Client: The target is a disease resistance protein from Sesamum: MEGRLVRLPFQDRFPQNLAKIVLIGSHLSEDPMETLQHLRALRILILNDDAFVKDRMICSAEGFIELKHLELRNLQKLEKWTVQDQAMPKLSTLTIVNCGKLVMRPDELQIVRRLQQMNAWQIHEELENSLKTVEAQMRADNVQPLPKIMFEHPSNGR

The starting nanobody, numbered sequentially along its chain, is: QVQLQESGGGLVQAGGSLRLSCAASGNTSSIITMGWYRQAPGKERELVASISGGGRTNYADSVKGRFTISRDNAKNTVYLQMNSLKPEDTAVYYCAALARLGNTITSRTLGLRIYWGQGTQVTVSS

The two are predicted to dock like this:
């Protein structure tokens, strides 16, 4: 009963007014989204360098009510990310970099239609193809303003 | 920047003992907790023991009563005393340090980074 997997630091003591969280290399075995999505003031979340090491994450409907910027970087084990309808209603920028096993179908990427910008490089070919499909759908639907989808880092090609 | 150097691994018979050491260097003032994780082949890396700067300890259930973590604050070094070793304890043991990022201790920002050592093999033979 008392055996526990790696957990978020301060999991039961997160200040409710946190606006920004950066986790690097924490090697969490439980989905951090289940805890963090209830932080009502959270605007920025960055998960980097295997901050999370399981194969799936879920953002629940109406979770992350104030989140503006989300970064998923270097998550080598992540294969599936489920974003439920109405999750992250204020999300503006989404960055996915070097998550080489992550795949999502176009119907799982509906959140992209609400973004100002999507940054996605060093990603699985299927994810890239799905993003391009969503981009084409948004153009055909005359979405305005059209989200910017960047498939390569514009200022750091080196 | 924090560097971690482990030592003390090796081969031991079941029922034996080993003592692991991990010395931290670099920006050690940013460290709030140090500890040991282990990873056996084909398994996930798991927490074994941790110790905060204030001395609060935490242990995995599988090692309670057999392993003891301790800290020398002056040397920024943690130790893992492993007694009554079992073949199931065979793994690569990694020192880990939980650090706050830059000067991010504010009421509204939390930034954390985990630093990892290179690992040291512990093999417990029957």
């Amino acid at each position: 009963m008392e055996g526990r997997l790696v957990r978020l630091p301060f999991q039961d003591r997160f200040p409710q007014n946190l606006a920004k969280i950066v986790l690097i290399g924490s090697h969490l075995s439980e989905d951090p989204m289940e805890t963090l999505q209830h932080l009502r003031a959270l605007r920025i979340l960055i998960l980097n360098d295997d901050a999370f090491v399981k194969d799936r994450m879920i953002c629940s409907a109406e979770g992350f009510i104030e989140l503006k910027h989300l970064e998923l970087r270097n998550l080598q084990k992540l294969e599936k990310w489920t974003v439920q309808d109405q999750a992250m209603p204020k999300l503006s920028t989404l960055t996915i970099v070097n998550c080489g096993k992550l795949v999502m179908r176009p119907d799982e990427l509906q959140i992209v239609r609400r973004l100002q910008q999507m940054n996605a490089w060093q990603i699985h070919e299927e994810l890239e193809n799905s993003l391009k499909t969503v981009e084409a759908q948004m153009r055909a639907d005359n979405v305005q303003p059209l989200p910017k989808i960047m498939f390569e880092h514009p200022s750091n090609g080196r | 920047q924090v560097q971690l150097q482990e030592s003390g691994g090796g081969l031991v018979q079941a029922g034996g003992s080993l003592r692991l050491s991990c010395a931290a260097s670099g920006n050690t003032s940013s460290i709030i907790t140090m500890g040991w994780y282990r990873q056996a082949p084909g398994k996930e890396r798991e927490l074994v023991a941790s110790i905060s700067g204030g001395g609060r300890t935490n242990y995995a259930d599988s090692v309670k009563g057999r392993f003891t973590i301790s800290r020398d604050n002056a040397k920024n070094t943690v130790y893992l005393q492993m007694n009554s070793l079992k073949p199931e304890d065979t793994a690569v043991y990694y020192c880990a340090a939980l650090a706050r990022l830059g000067n991010t201790i504010t009421s509204r920002t939390l930034g954390l980074r985990i630093y990892w050592g290179q690992g040291t093999q512990v093999t417990v033979s029957s």

Consultant: All structures and binding effects here are computed rather than measured, and may be mistaken.

Client: The first candidate makes Arg108Thr and Gly111Asp in the binder's CDR3 loop. Arg108 hydrogen-bonds to the backbone of target Asn17, Ala19 and Lys20 and rests on Ala19; Gly111 grazes target Val22. Is this a poorer binder?

Consultant: Yes, far poorer by prediction, with no reliable pose. A charge beside greasy Val22 may be costly, though either edit could be responsible.

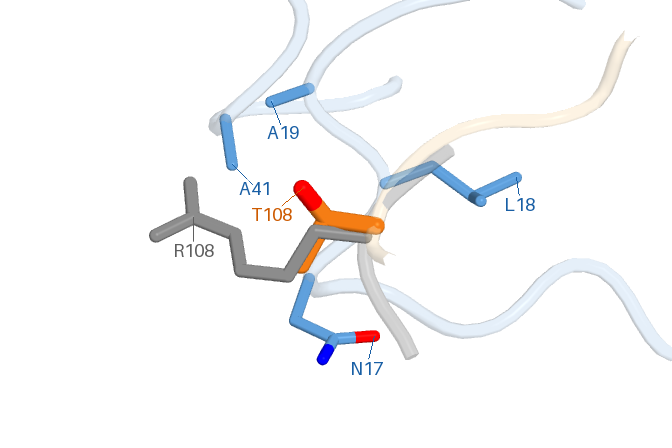
Arg108Thr near target Asn17, Leu18 and Ala19, with the old side chain gray, the new one orange and target residues blue. The close-ups each come from a single predicted structure, whose polar contacts are dashed; some don't hold up in repeat predictions, and the text doesn't count them.

Client: Leu101Ile, also in CDR3, comes with Arg108Glu. Leu101 lies against target Val22 and Ile24. Does this bind more tightly?

Consultant: No, less tightly in the model. Ile101 keeps both contacts as the pose shifts. Glu108 retains the backbone pairing but loses the Asn17 bond and Ala19 packing, which may explain the drop.

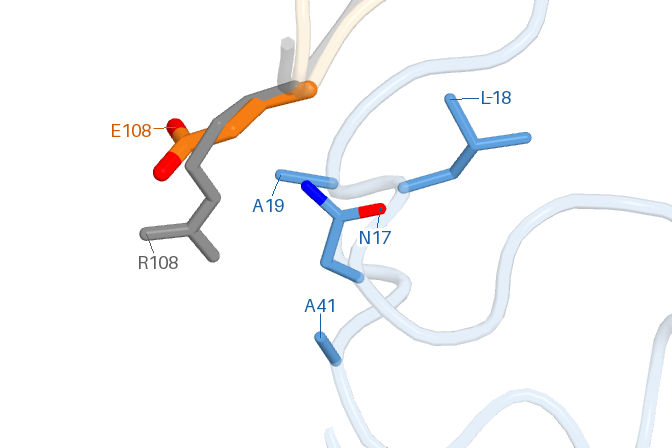
Arg108Glu beside target Asn17, Leu18 and Ala19.

Client: Would Leu101His with Thr109Met strengthen the grip? Thr109, in CDR3, leans on target Lys20.

Consultant: No, predicted binding stays roughly level. Both new residues keep their partners, and a shift brings binder Thr33 against target Phe10 and binder Tyr37 against Pro9 and Phe10. Both edited positions seem tolerant.

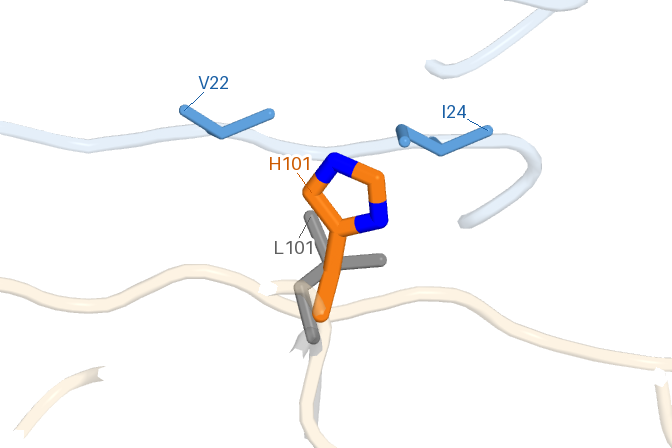
Leu101His beside target Val22 and Ile24.

Client: Is Arg108Thr with Leu110Tyr expected to increase affinity? CDR3's Leu110 nestles among target Phe10, Phe14 and Leu18, its backbone bonded to Lys20 and Val22.

Consultant: No, a large decrease is expected, and no dependable pose emerges. Both candidates containing Thr108 fare badly, but neither isolates it.

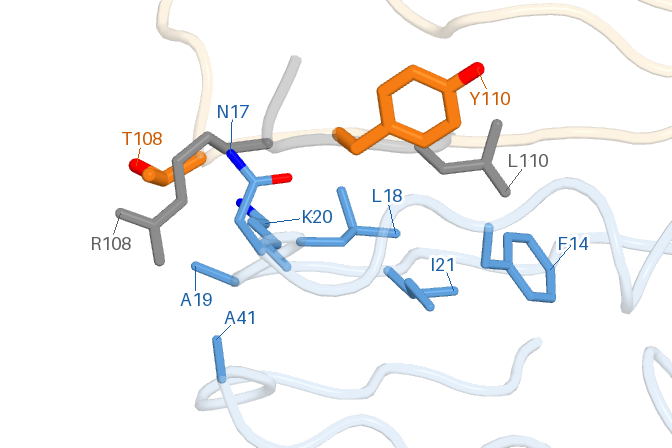
Leu110Tyr and Arg108Thr near target Phe14 and Asn17 through Ile21.

Client: Say what Arg113Met does to the interaction. This CDR3 arginine lies against target Ile24.

Consultant: It loosens the modelled interaction. Met113 touches target Val22 as well as Ile24, but the binder sits differently. Extra greasy contact apparently fails to replace what arginine offers.

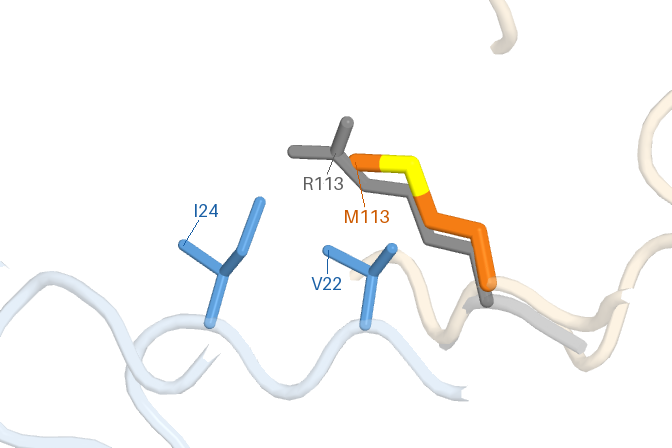
Arg113Met near target Val22 and Ile24, with the old binder laid onto the new pose.

Client: Could Arg108Ser with Leu110Met boost binding? They change the residues against target Ala19 and Phe14, respectively.

Consultant: No, predicted binding falls sharply, with no trustworthy pose. Changing two residues that pair with the target's strand may unsettle the loop.

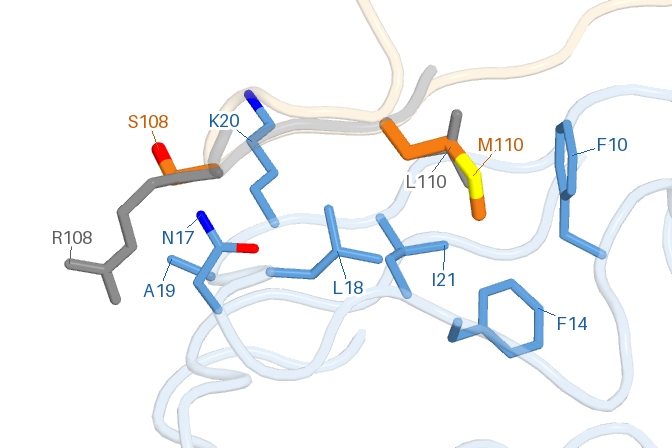
Leu110Met and Arg108Ser near target Phe10, Phe14 and Asn17 through Ile21.

Client: Is Arg113Val, again facing target Ile24, a poorer binder than the working design?

Consultant: Yes, it is predicted to be poorer. Like methionine, valine touches target Val22 and Ile24 in a different pose. Arginine's charge or reach may help position the binder.

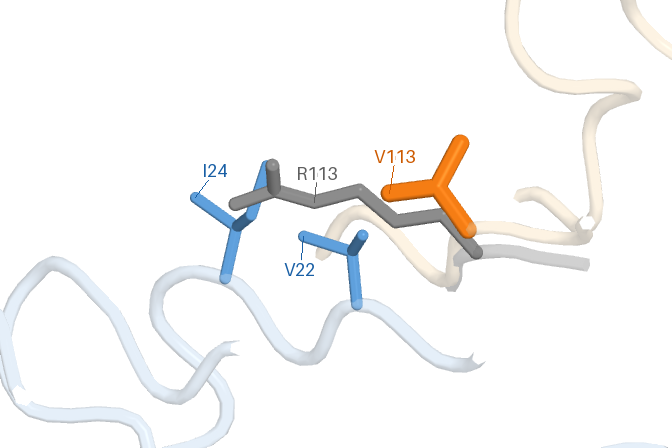
Arg113Val near target Val22 and Ile24, with the old binder laid onto the new pose.

Client: Does Arg108Trp with Leu112Val bind more tightly? Leu112, in CDR3, touches target Leu23 and pairs with the backbone of Val22 and Ile24.

Consultant: No, less tightly, as computed. Backbone pairing survives, but the Asn17 bond and the Ala19 and Leu23 packing go. The shifted pose adds contacts, including a salt bridge from binder Arg113 to target Asp49, that apparently cannot compensate.

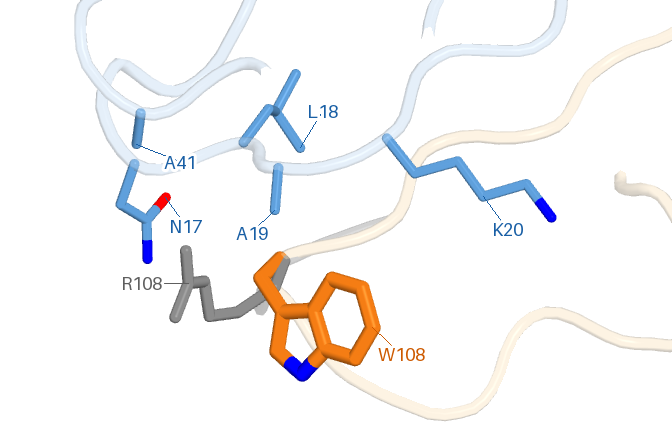
Arg108Trp beside target Asn17 through Lys20.

Client: Would Arg113Tyr with Ile114Val strengthen the grip? CDR3's Ile114 bonds to the backbone of target Ile24 and touches Gly25 and Ser26.

Consultant: No, the predicted grip weakens greatly and the pose is unresolved. This fits the other losses of Arg113, though Val114 may contribute.

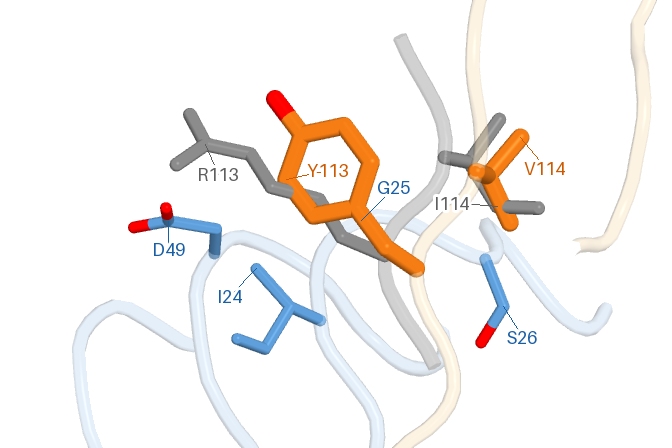
Ile114Val and Arg113Tyr near target Ile24, Gly25, Ser26 and Asp49.

Client: Is Thr109Gly with Gly111Asp, opposite target Lys20 and Val22, expected to increase affinity?

Consultant: No, a steep decrease is expected, without a credible pose. Asp111 is again suspect, and glycine at 109 could make the strand floppy.

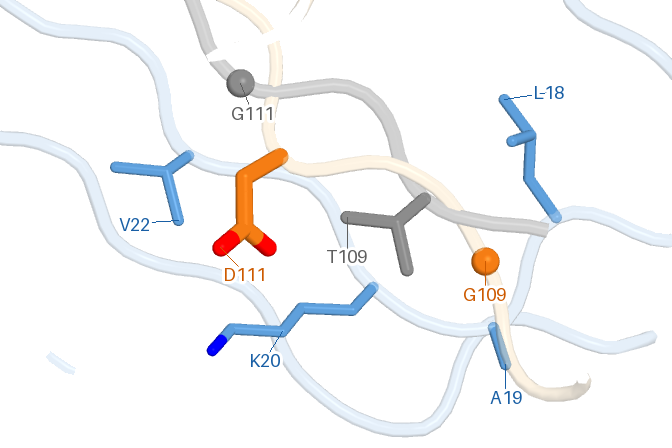
Gly111Asp and Thr109Gly near target Leu18, Ala19, Lys20 and Val22.

Client: Say what Ile32Thr with Leu101Phe does. Ile32, in CDR1, has no lasting target contact; Leu101 covers target Val22 and Ile24.

Consultant: Nothing notable; the predicted interaction holds despite a shift. Thr32 makes no lasting contact either, and Phe101 keeps both partners, suggesting room for a ring.

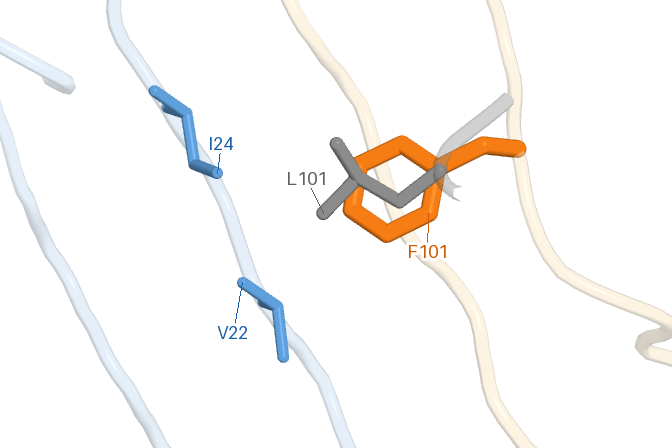
Leu101Phe beside target Val22 and Ile24.

Client: Could Arg108Ile with Arg113Leu boost binding? These replace the arginines against target Ala19 and Ile24.

Consultant: No, modelled binding drops heavily and no pose is convincing. Losing Arg113 already hurts by itself, so Ile108 cannot be judged separately.

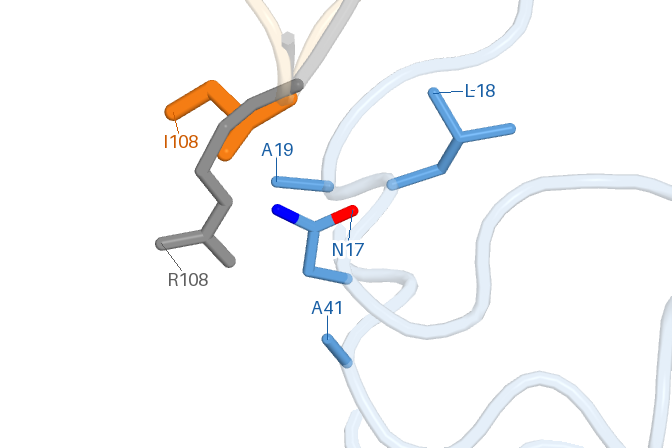
Arg108Ile near target Asn17, Leu18 and Ala19.

Client: Is Thr109Leu with Gly111Pro, again opposite target Lys20 and Val22, a poorer binder?

Consultant: Yes, much poorer by prediction, with no settled pose. Proline plausibly distorts the backbone between binder residues 110 and 112, which both pair with the target, though Leu109 is not excluded.

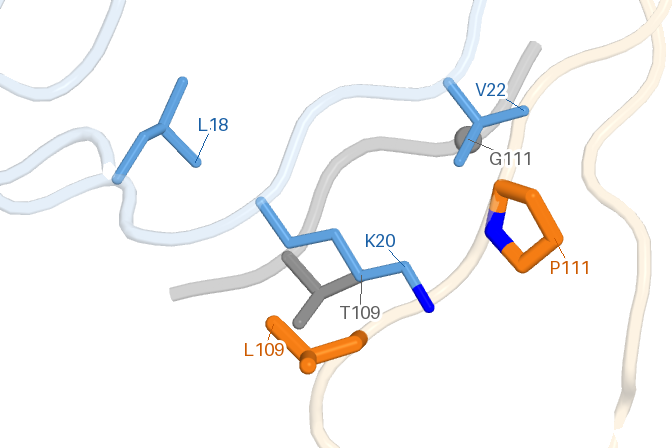
Thr109Leu and Gly111Pro near target Leu18, Lys20 and Val22, with the variant laid onto the earlier design's pose.

Client: Does Leu112Trp, replacing the side chain on target Leu23, bind more tightly?

Consultant: No, about as tightly in the model. Trp112 keeps the backbone bonds and trades Leu23 for target Leu8 and Gln11, while binder Thr33 and Tyr37 shift onto Phe10. Gains and losses seem to balance.

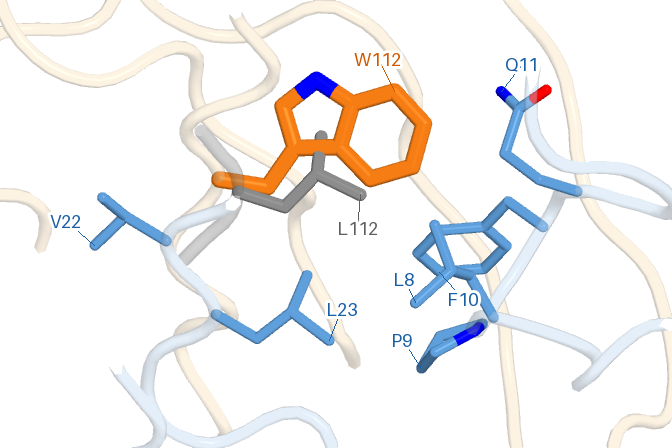
Leu112Trp among target Leu8 through Gln11, Val22 and Leu23.

Client: Would Ile114Thr strengthen the grip? The isoleucine sits against target Gly25 and Ser26.

Consultant: Yes, it strengthens predicted binding and becomes the working design. Thr114 keeps the backbone bond to target Ile24 but leaves Gly25 and Ser26 as the pose shifts. A smaller, polar group may suit this spot, though the contacts alone don't explain the gain.

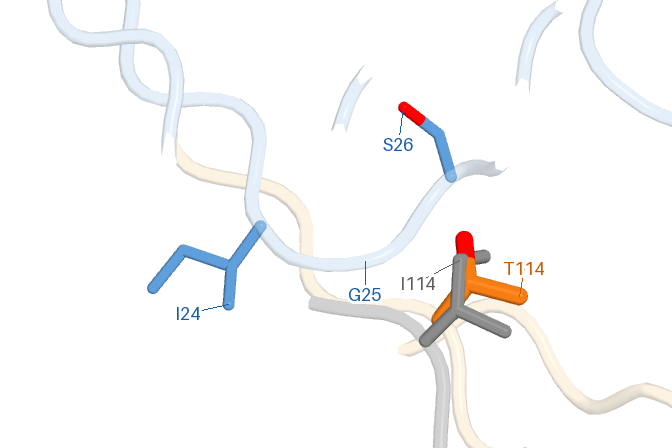
Ile114Thr beside target Ile24, Gly25 and Ser26.

Client: Is adding Ile32Arg and Gly111Ile expected to increase affinity? Ile32 has no stable partner, and Gly111 only brushes target Val22.

Consultant: Yes, an increase is expected, and both edits carry forward. Ile111 packs against Val22, while Arg32 finds no steady partner. As the pose shifts, binder Leu101 leaves target Val22 and Ile24, and binder Thr104 and Arg108 reach target Leu18. Isoleucine's greasy, strand-favoring side chain plausibly fits where aspartate and proline may not, but neither edit is isolated.

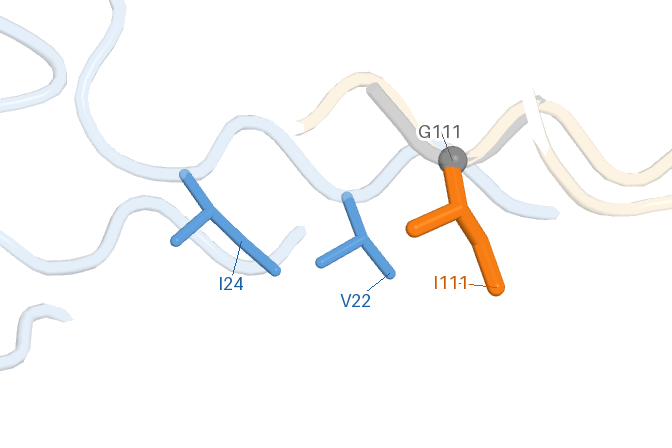
Gly111Ile beside target Val22 and Ile24.

Client: Say what adding Arg108Ile and Leu110Tyr does. Arg108 now lies along target Asn17, Leu18 and Ala19, and Leu110 against Phe14 and Leu18.

Consultant: They tighten the computed interaction and join the working design. Both keep their backbone pairing. Ile108 retains Ala19 but gives up Asn17 and Leu18, while Tyr110 adds target Pro15, perhaps filling that hydrophobic patch better. Binder Leu98 gains target Gln11, and binder Thr104 leaves Leu18. Each edit appeared earlier in a much weaker candidate, so the accompanying residues seem to matter.

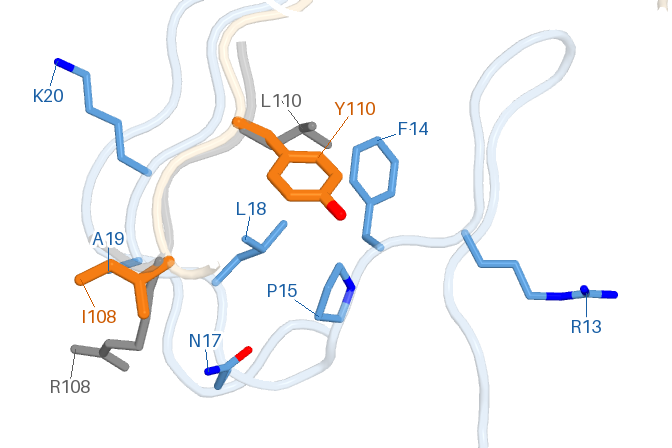
Leu110Tyr and Arg108Ile near target Phe14, Pro15, Leu18 and Ala19.

Client: Could Ala96Phe with Tyr110Met boost binding? Ala96, at the base of CDR3, touches target Phe10; Tyr110 covers target Phe14, Pro15 and Leu18.

Consultant: No, predicted binding falls, so neither is kept. Met110 misses Pro15, and Phe96 has no steady contact. Binder Thr33 and Tyr37 lose Phe10, and a salt bridge that binder Arg32 by now makes with target Asp12 disappears. Phe96 may crowd Phe10 out, though losing the tyrosine could also matter.

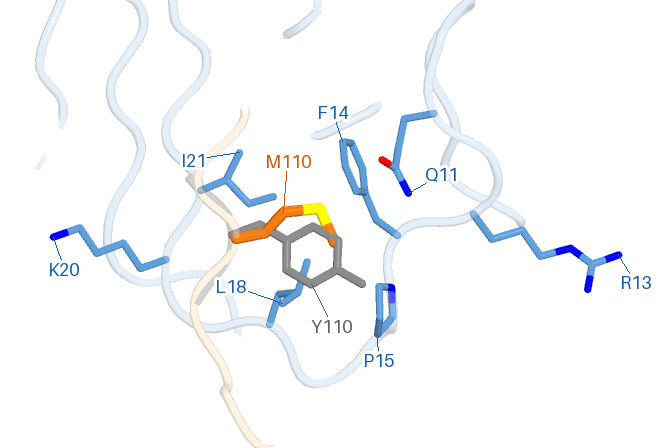
Tyr110Met near target Phe14, Pro15 and Leu18.

Client: Which design is best overall?

Consultant: The one carrying Ile32Arg, Arg108Ile, Leu110Tyr, Gly111Ile and Ile114Thr, predicted to bind far better than the start, with a confidently modelled interface: QVQLQESGGGLVQAGGSLRLSCAASGNTSSIRTMGWYRQAPGKERELVASISGGGRTNYADSVKGRFTISRDNAKNTVYLQMNSLKPEDTAVYYCAALARLGNTITSITYILRTYWGQGTQVTVSS

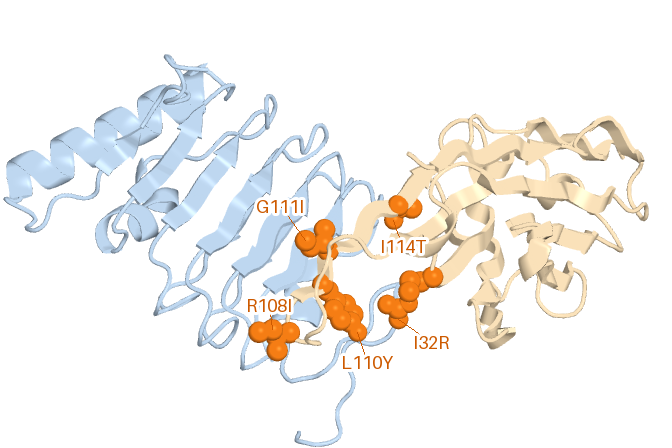
The final complex, target pale blue and binder pale orange, with side chains that differ from the start as orange spheres.

Client: What does this target want from a binder?

Consultant: The predictions favor a CDR3 strand whose residues 108, 110, 112 and 114 pair with the target's backbone from Ala19 to Ile24. Along it they favor, in combination, Ile108 on target Ala19, aromatic Tyr110 against Phe14, Pro15 and Leu18, and greasy Ile111 on Val22. Binder position 112 suits leucine or tryptophan, 113 arginine, and 114 a small, polar threonine, while 101 is fairly tolerant.

Beyond the strand, binder Thr33, Tyr37, Leu47, Ser50, Ala96 and Leu98 surround target Phe10, and binder Trp116 rests on target His27. Binder Arg32 and Glu44 form salt bridges with target Asp12 and Lys54, respectively.

The predictions argue most directly against replacing the binder's Arg113. Aspartate or proline at 111, glycine at 109 and bulk at 96 also look unfavorable, though each appears only alongside another edit.